Substitutions at the interface of a minibinder and a bacterial L,D-transpeptidase

The binder covers a surface of a bacterial L,D-transpeptidase made of strands and their neighboring loops, where exposed backbone groups lie among hydrophobic and charged side chains. It is a 64-residue minibinder with three helices and a short strand near its C terminus. All structures and outcomes described here are predicted by computation, and none has been checked in the laboratory.

Target sequence: MGFLKDVIDKSYSKRVLFVNKKDQRLRLISQGKVYGEFYVTTARSGQTTISCDCKVGGKFRNIVLRGISRSYAKPVSYWIETTKYSYLFGVHDASWRKNFGTHRFLEDGSLGCINMHLKDIITVYNFVSPGDWFIIR

Starting binder sequence: MTFLEIMQRKAKLMDPELRKKVLKVLKEYEKKNGSSSSEEAEDELVKQIRKVFREMGRDSRFFD

Predicted complex (target, then binder):
Amino acid sequence: MGFLKDVIDKSYSKRVLFVNKKDQRLRLISQGKVYGEFYVTTARSGQTTISCDCKVGGKFRNIVLRGISRSYAKPVSYWIETTKYSYLFGVHDASWRKNFGTHRFLEDGSLGCINMHLKDIITVYNFVSPGDWFIIR
Amino acid sequence: MTFLEIMQRKAKLMDPELRKKVLKVLKEYEKKNGSSSSEEAEDELVKQIRKVFREMGRDSRFFD
Repeated sequence: MGFLKDVIDKSYSKRVLFVNKKDQRLRLISQGKVYGEFYVTTARSGQTTISCDCKVGGKFRNIVLRGISRSYAKPVSYWIETTKYSYLFGVHDASWRKNFGTHRFLEDGSLGCINMHLKDIITVYNFVSPGDWFIIR
Repeated sequence: MTFLEIMQRKAKLMDPELRKKVLKVLKEYEKKNGSSSSEEAEDELVKQIRKVFREMGRDSRFFD
């Protein structure tokens, strides 16, 4: 695992929520120190989790993902999004998913969002505030 | 892969009614901006896509 220098530098001004798609980890960083490291699952082959140097936007509880069709409904307990791509993707828990952080994400990953275990996203949700850095690489 | 290309792929997952409206927005964007885009143009595209969701009563977040 490697930290990019620019991500560390950003952590001195605001907290950083850093998602690294290469190792399937989300890291919480503040003042040059890692406060948490969690498994995630990002987009499967054929879909994309967008890379961006963004900011944390809205944080919400108990929403239902309904975008694909009228019969598609996936309740999630926590949702964190960027200001730029609000509504389009975010970090959320995924009760339908048993394992996170595996190399199998290209086969069975998400449709674009960053999925986390419920236990882990609770920590992340409580750590970040709107305006913090949300970096996806 | 560009944001336009990403959204084109996501549109294929949508039901036909939503897909038709989103694809129209994507085509209009492509005509104005081609294959490259400024940050301002991309921000406007995001706003127009969200407007489609809202007009169709799909105020919830869209993908897993």

At the start, binder helix 1 lies against target Ile50, Leu88 and Leu111, and helix 3 follows the target loop from Lys84 to Leu88. The binder strand forms backbone hydrogen bonds with target Arg66, Gly67 and Tyr87, and its terminal Asp64 reaches target Leu111 to Cys113. Each binder mutant is built on and compared with the baseline, the best design up to that point.

The first mutant changes phenylalanine 3 to threonine, arginine 50 to glutamine and phenylalanine 53 to lysine, and comes out far behind in the prediction. No reliable complex is obtained, so the starting design stays. Binder Phe3 had rested on target Ile50, Tyr85 and Leu88, and binder Arg50 on target Tyr87. A small polar threonine may cover that hydrophobic patch poorly, although the three effects cannot be separated.

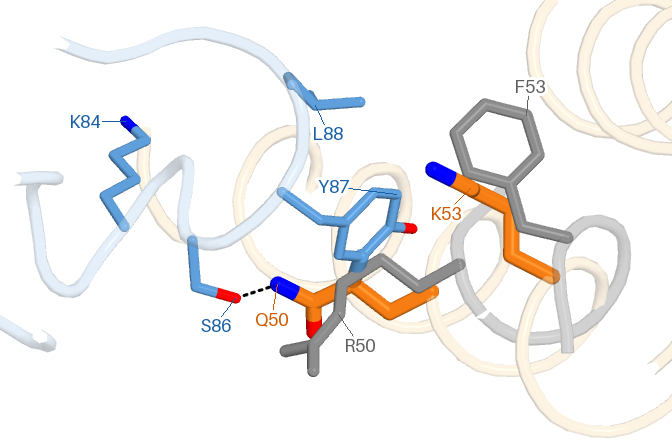
Arginine 50 to glutamine and phenylalanine 53 to lysine, with old side chains gray, new ones orange, and target Lys84, Ser86, Tyr87 and Leu88 blue. Here and below, any dashes link polar atoms that lie close in one sampled model; the discussion ignores those that don't recur across predictions.

Changing isoleucine 6 to alanine and glutamate 39 to aspartate puts the design ahead, and both substitutions are kept. In helix 1, Ala6 still touches target Ile50 but releases Thr48. In helix 3, Asp39 forms a salt bridge with target Lys84, which the glutamate only grazed. Binder Asp64 also gains a hydrogen bond to target His92 while losing Lys74, so the benefit has several possible sources.

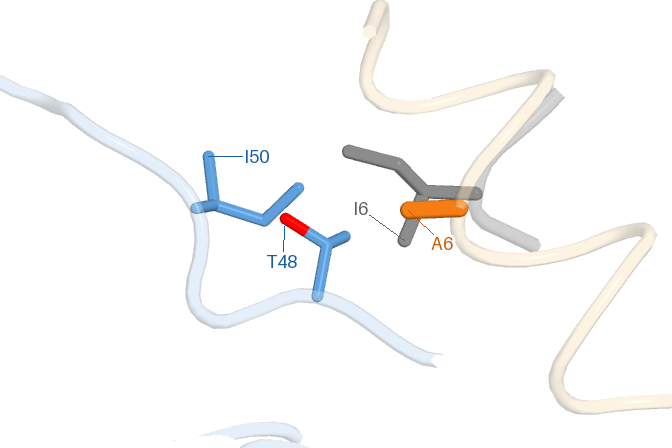
Isoleucine 6 to alanine, with target Thr48 and Ile50.

With arginine 9 to phenylalanine, methionine 14 to aspartate and glutamate 42 to arginine, the mutant falls far behind and is dropped. It cannot be placed on the target with confidence. Binder Glu42 had paired with target Lys84 and hydrogen-bonded to Tyr85, so repulsion between the new arginine and that lysine is one plausible cause.

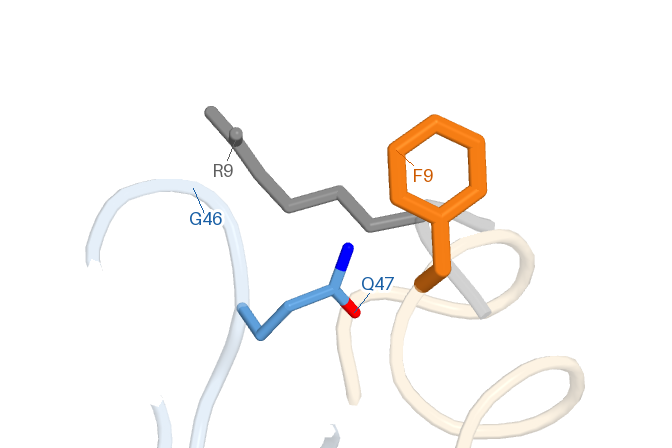
Arginine 9 to phenylalanine, with target Gly46 and Gln47.

Phenylalanine 63 to glycine, made alone, comes out ahead and enters the baseline. The ring's packing against target Gly67 and Ile68 disappears, but binder Arg58 and Ser60 gain hydrogen bonds to the target backbone at Gly67 and Arg66, respectively. A small, flexible residue just after the strand probably lets this segment settle more closely against the target.

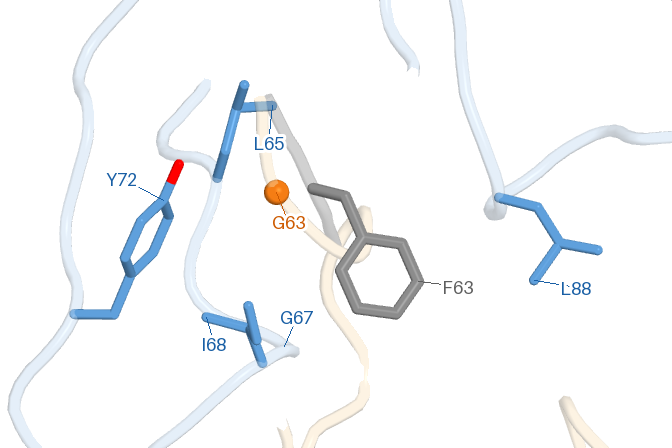
Phenylalanine 63 to glycine, with target Leu65, Gly67, Ile68, Tyr72 and Leu88.

The combination of phenylalanine 3 to leucine, lysine 10 to tyrosine and phenylalanine 62 to asparagine lands far behind and is discarded. The binder shifts on the target. Its Tyr10 finds new packing on target Ile50, Leu88, Phe89 and Gly112, but its Asn62 retains neither the packing nor the backbone hydrogen bonds of the phenylalanine. The strand may need a hydrophobic side chain here to hold it in place.

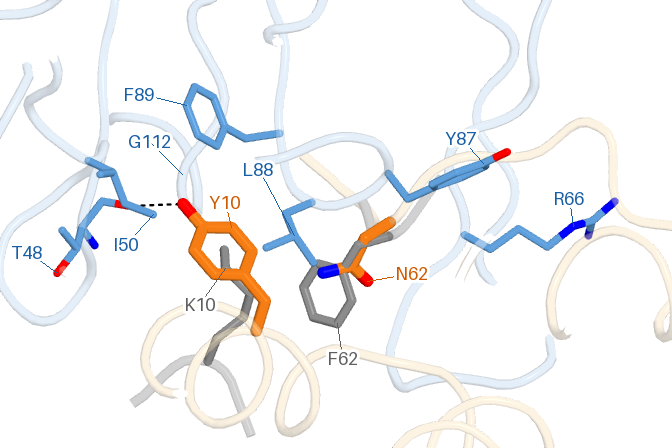
Lysine 10 to tyrosine and phenylalanine 62 to asparagine, with target Thr48, Ile50, Arg66, Tyr87, Leu88, Phe89 and Gly112.

Alanine 6 to serine with phenylalanine 62 to lysine also trails by a wide margin, leaving the baseline unchanged. The prediction yields no dependable binding arrangement. Both substitutions put polar groups where the binder had met hydrophobic target residues, Ile50 for the alanine and Ile68 and Leu88 for the phenylalanine. Burying the lysine's charge would likely be especially costly.

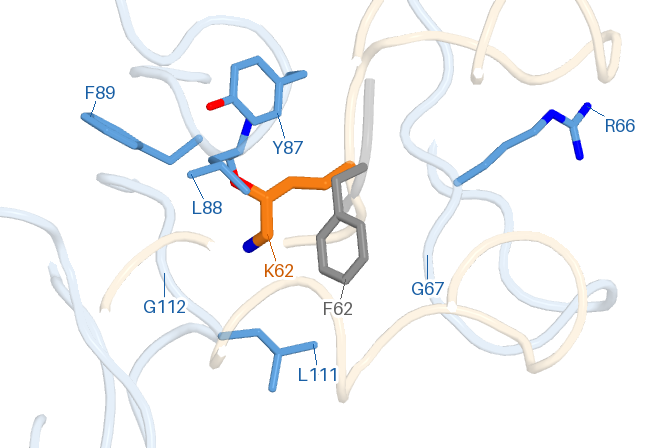
Phenylalanine 62 to lysine, with target Arg66, Gly67, Tyr87, Leu88, Phe89, Leu111 and Gly112.

A mutant carrying aspartate 43 to asparagine and aspartate 64 to threonine comes out far behind and is not retained. Neutral Asn43 loses the salt bridge from helix 3 to target Lys84. Binder Thr64 keeps backbone hydrogen bonds to target Leu111 and Cys113, but loses the bonds to His92, Asn115 and Gly112. Either missing carboxylate could contribute.

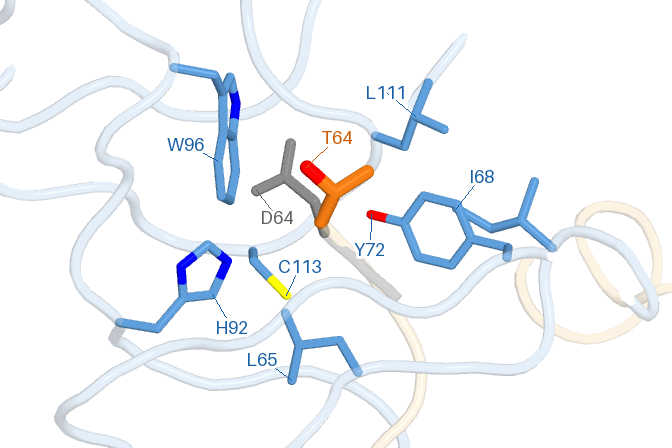
Aspartate 64 to threonine, with target Leu65, Ile68, Tyr72, His92, Trp96, Leu111 and Cys113.

On its own, aspartate 64 to glutamine leaves the design far behind, so the aspartate stays. It had hydrogen-bonded to target His92 and Asn115 while its backbone engaged Leu111, Gly112 and Cys113, whereas glutamine makes no lasting contact. Together with the threonine result, this suggests that the site suits a short, negatively charged side chain.

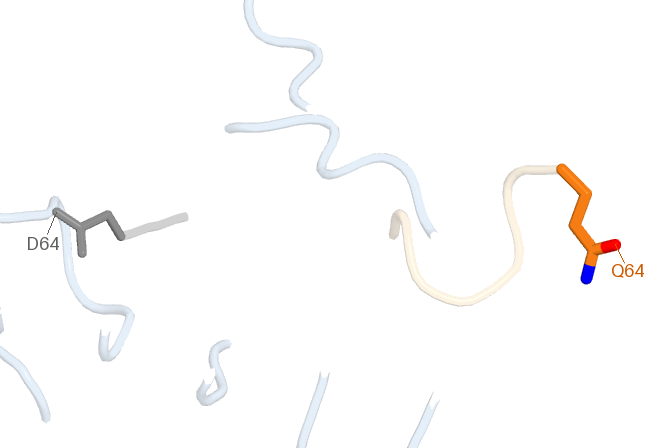
Aspartate 64 to glutamine, with the previous binder superimposed on the new pose.

Next, lysine 10 to glutamine and aspartate 39 to glutamate together finish far behind, and neither is kept. Binder Gln10 preserves the hydrogen bond to the backbone of target Leu111 and adds one to Gln47, while binder Glu39 loses its salt bridge and backbone hydrogen bond to target Lys84. This agrees with the earlier result for aspartate, but the contacts do not fully explain so large a drop.

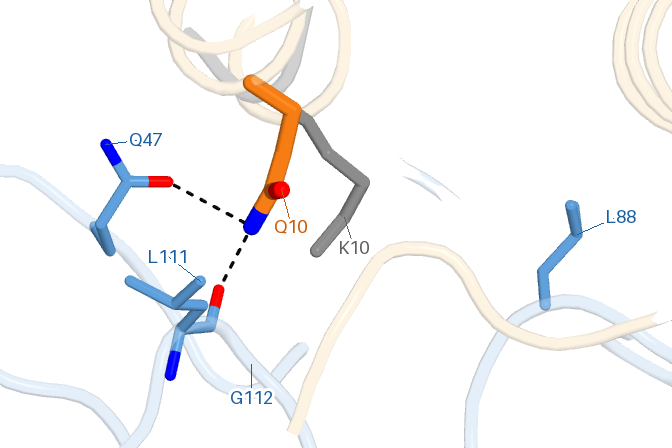
Lysine 10 to glutamine, with target Gln47, Leu88, Leu111 and Gly112.

Methionine 1 to aspartate, arginine 50 to lysine and phenylalanine 62 to methionine move the design ahead, and all three carry forward. Binder Asp1 gains a salt bridge to target Lys21 and a backbone hydrogen bond with Ser51. Binder Lys50 engages more of the target loop from Lys84 to Leu88 than arginine did. Binder Met62 still lies against target Gly67 and Leu88 and pairs with the Tyr87 backbone, suggesting that a hydrophobic side chain can serve here without a ring. The salt bridge from binder Asp39 is lost, so it appears dispensable in this setting.

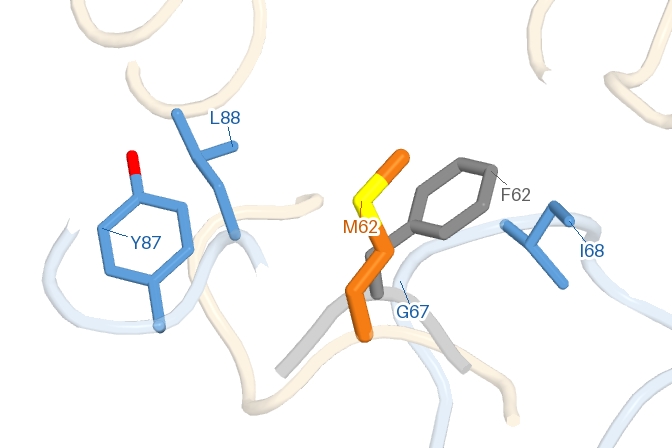
Phenylalanine 62 to methionine, with target Gly67, Ile68, Tyr87 and Leu88.

For methionine 14 to phenylalanine, glutamate 17 to proline and isoleucine 49 to glutamate, the prediction places the mutant far behind, and the baseline stands. Binder Phe14 only brushes target Ile68, where methionine had packed, and Pro17 in helix 2 gives up the salt bridge to target Arg70. Binder Glu49 trades hydrophobic contact with target Leu88 for contacts with Tyr87. Any of these losses may matter.

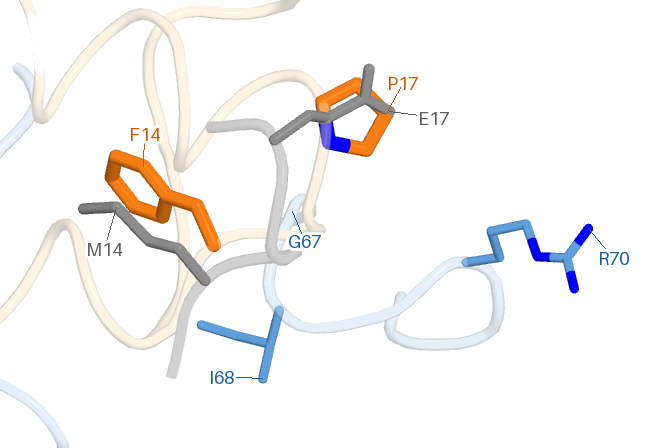
Methionine 14 to phenylalanine and glutamate 17 to proline, with target Gly67, Ile68 and Arg70.

Leucine 13 to tyrosine comes out about level and is not adopted. This helix 1 position keeps its contacts with target Ile68 and Leu111 and adds Gln47, while binder Lys10 loses its hydrogen bond to target Leu111. There seems to be room for a larger side chain, with no clear benefit.

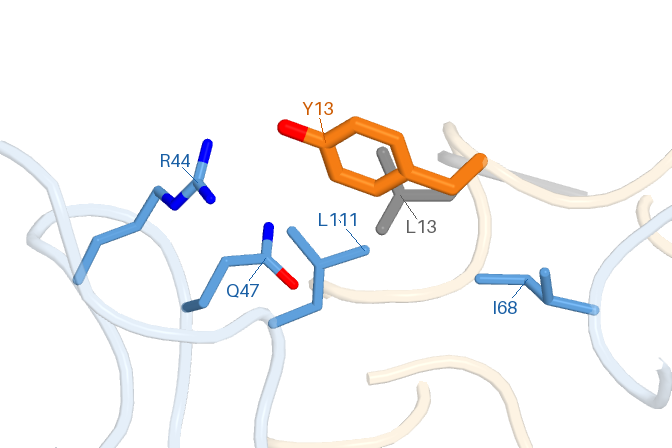
Leucine 13 to tyrosine, with target Arg44, Gln47, Ile68 and Leu111.

The mutant with aspartate 15 to glutamate, aspartate 43 to tyrosine and arginine 58 to proline comes out ahead and becomes the baseline. In the loop after helix 1, Glu15 forms backbone hydrogen bonds with target Gly67 and Ile68. Binder Pro58 makes little contact but removes a positive charge that sat near target Arg70. These changes may outweigh the salt bridge to target Lys84 lost with binder Tyr43, though none is examined alone.

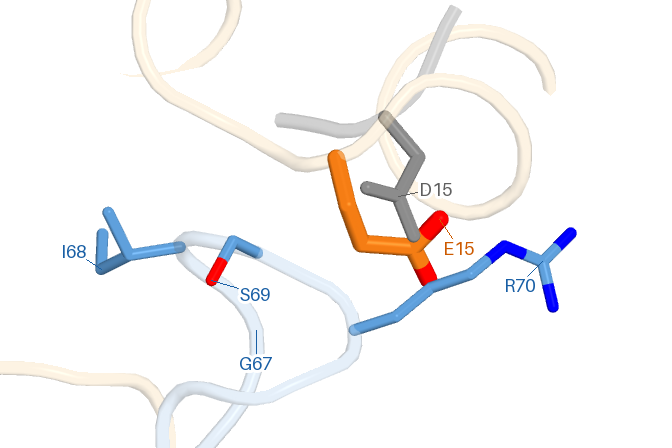
Aspartate 15 to glutamate, with target Gly67, Ile68, Ser69 and Arg70.

Arginine 54 to valine makes essentially no difference in the prediction, and arginine is retained. Both side chains rest on target Tyr87 from helix 3, which suggests that this contact does not depend on a positive charge.

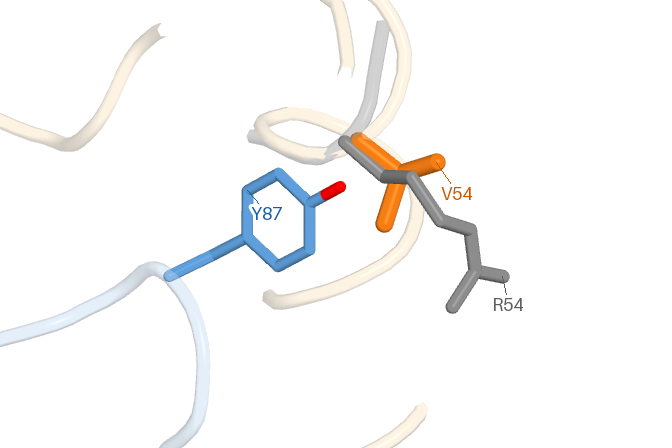
Arginine 54 to valine, with target Tyr87.

Glycine 63 to tryptophan puts the design far behind, so glycine remains. The large ring makes only glancing contact with target Leu65, Arg66 and Cys113, and the glycine's backbone hydrogen bond with target Arg66 is lost. Since phenylalanine also fares worse than glycine here, bulk probably hinders the close approach of the two backbones.

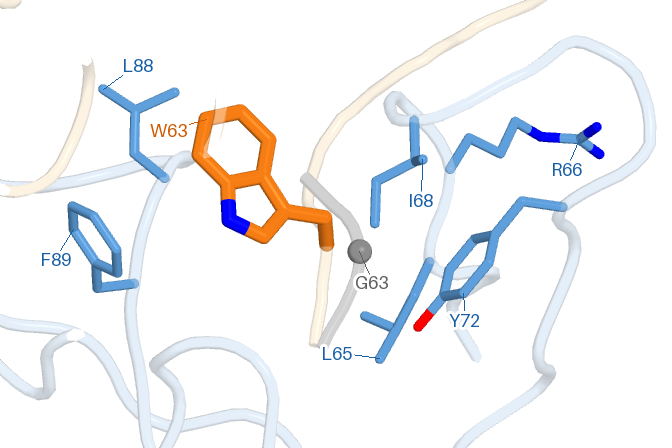
Glycine 63 to tryptophan, with target Leu65, Arg66, Ile68, Tyr72, Leu88 and Phe89.

Combining arginine 9 to asparagine, phenylalanine 53 to histidine and serine 60 to proline gives a mutant that comes out far behind and is set aside. Binder Asn9 loses a hydrogen bond to target Thr48, and binder His53 leaves target Leu88 for Arg66 and Gly67. Binder Pro60 loses the serine's hydrogen bond to target Arg66 and may also distort the strand, but its share of the drop is unknown.

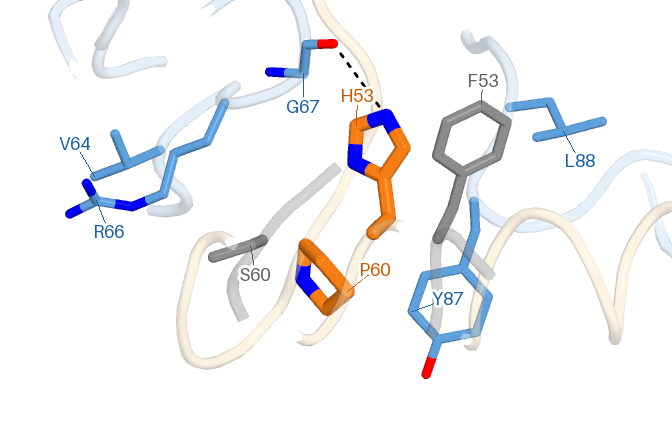
Phenylalanine 53 to histidine and serine 60 to proline, with target Val64, Arg66, Gly67, Tyr87 and Leu88.

The best design overall carries Asp1, Ala6, Glu15, Asp39, Tyr43, Lys50, Pro58, Met62 and Gly63. It comes out far ahead of the starting binder, and its interface is predicted with confidence.

Final binder sequence: DTFLEAMQRKAKLMEPELRKKVLKVLKEYEKKNGSSSSDEAEYELVKQIKKVFREMGPDSRMGD

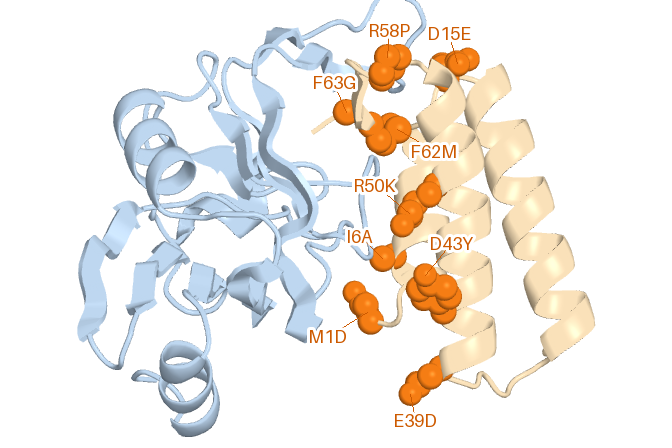
The final complex, with the target pale blue, the binder pale orange and side chains that differ from the start as orange spheres.

Against this target, the predictions favor a C-terminal segment that pairs closely with the target backbone. The clearest preferences, each supported by a single substitution, are glycine at binder position 63 and aspartate at 64, facing target His92 and Asn115. Combined substitutions point to a hydrophobic residue such as methionine or phenylalanine at 62, against target Ile68 and Leu88. Binder Ser60 hydrogen-bonds to target Arg66, and binder Arg61, which is never varied, forms a salt bridge with target Glu81.

Around this segment, the favored design covers target Ile50, Tyr85 and Leu88 with hydrophobic side chains at binder positions 3, 6, 46, 49 and 53. It sets binder Lys50 against the target loop around Ser86, and meets target Arg70 with an acid at binder position 17 and no positive charge at 58. Binder positions 13 and 54 tolerate some change. The predictions disfavor bulk at 63 and neutral replacements at 64 and, less certainly, polar residues at 62, a positive charge at 42 and proline at 17 or 60.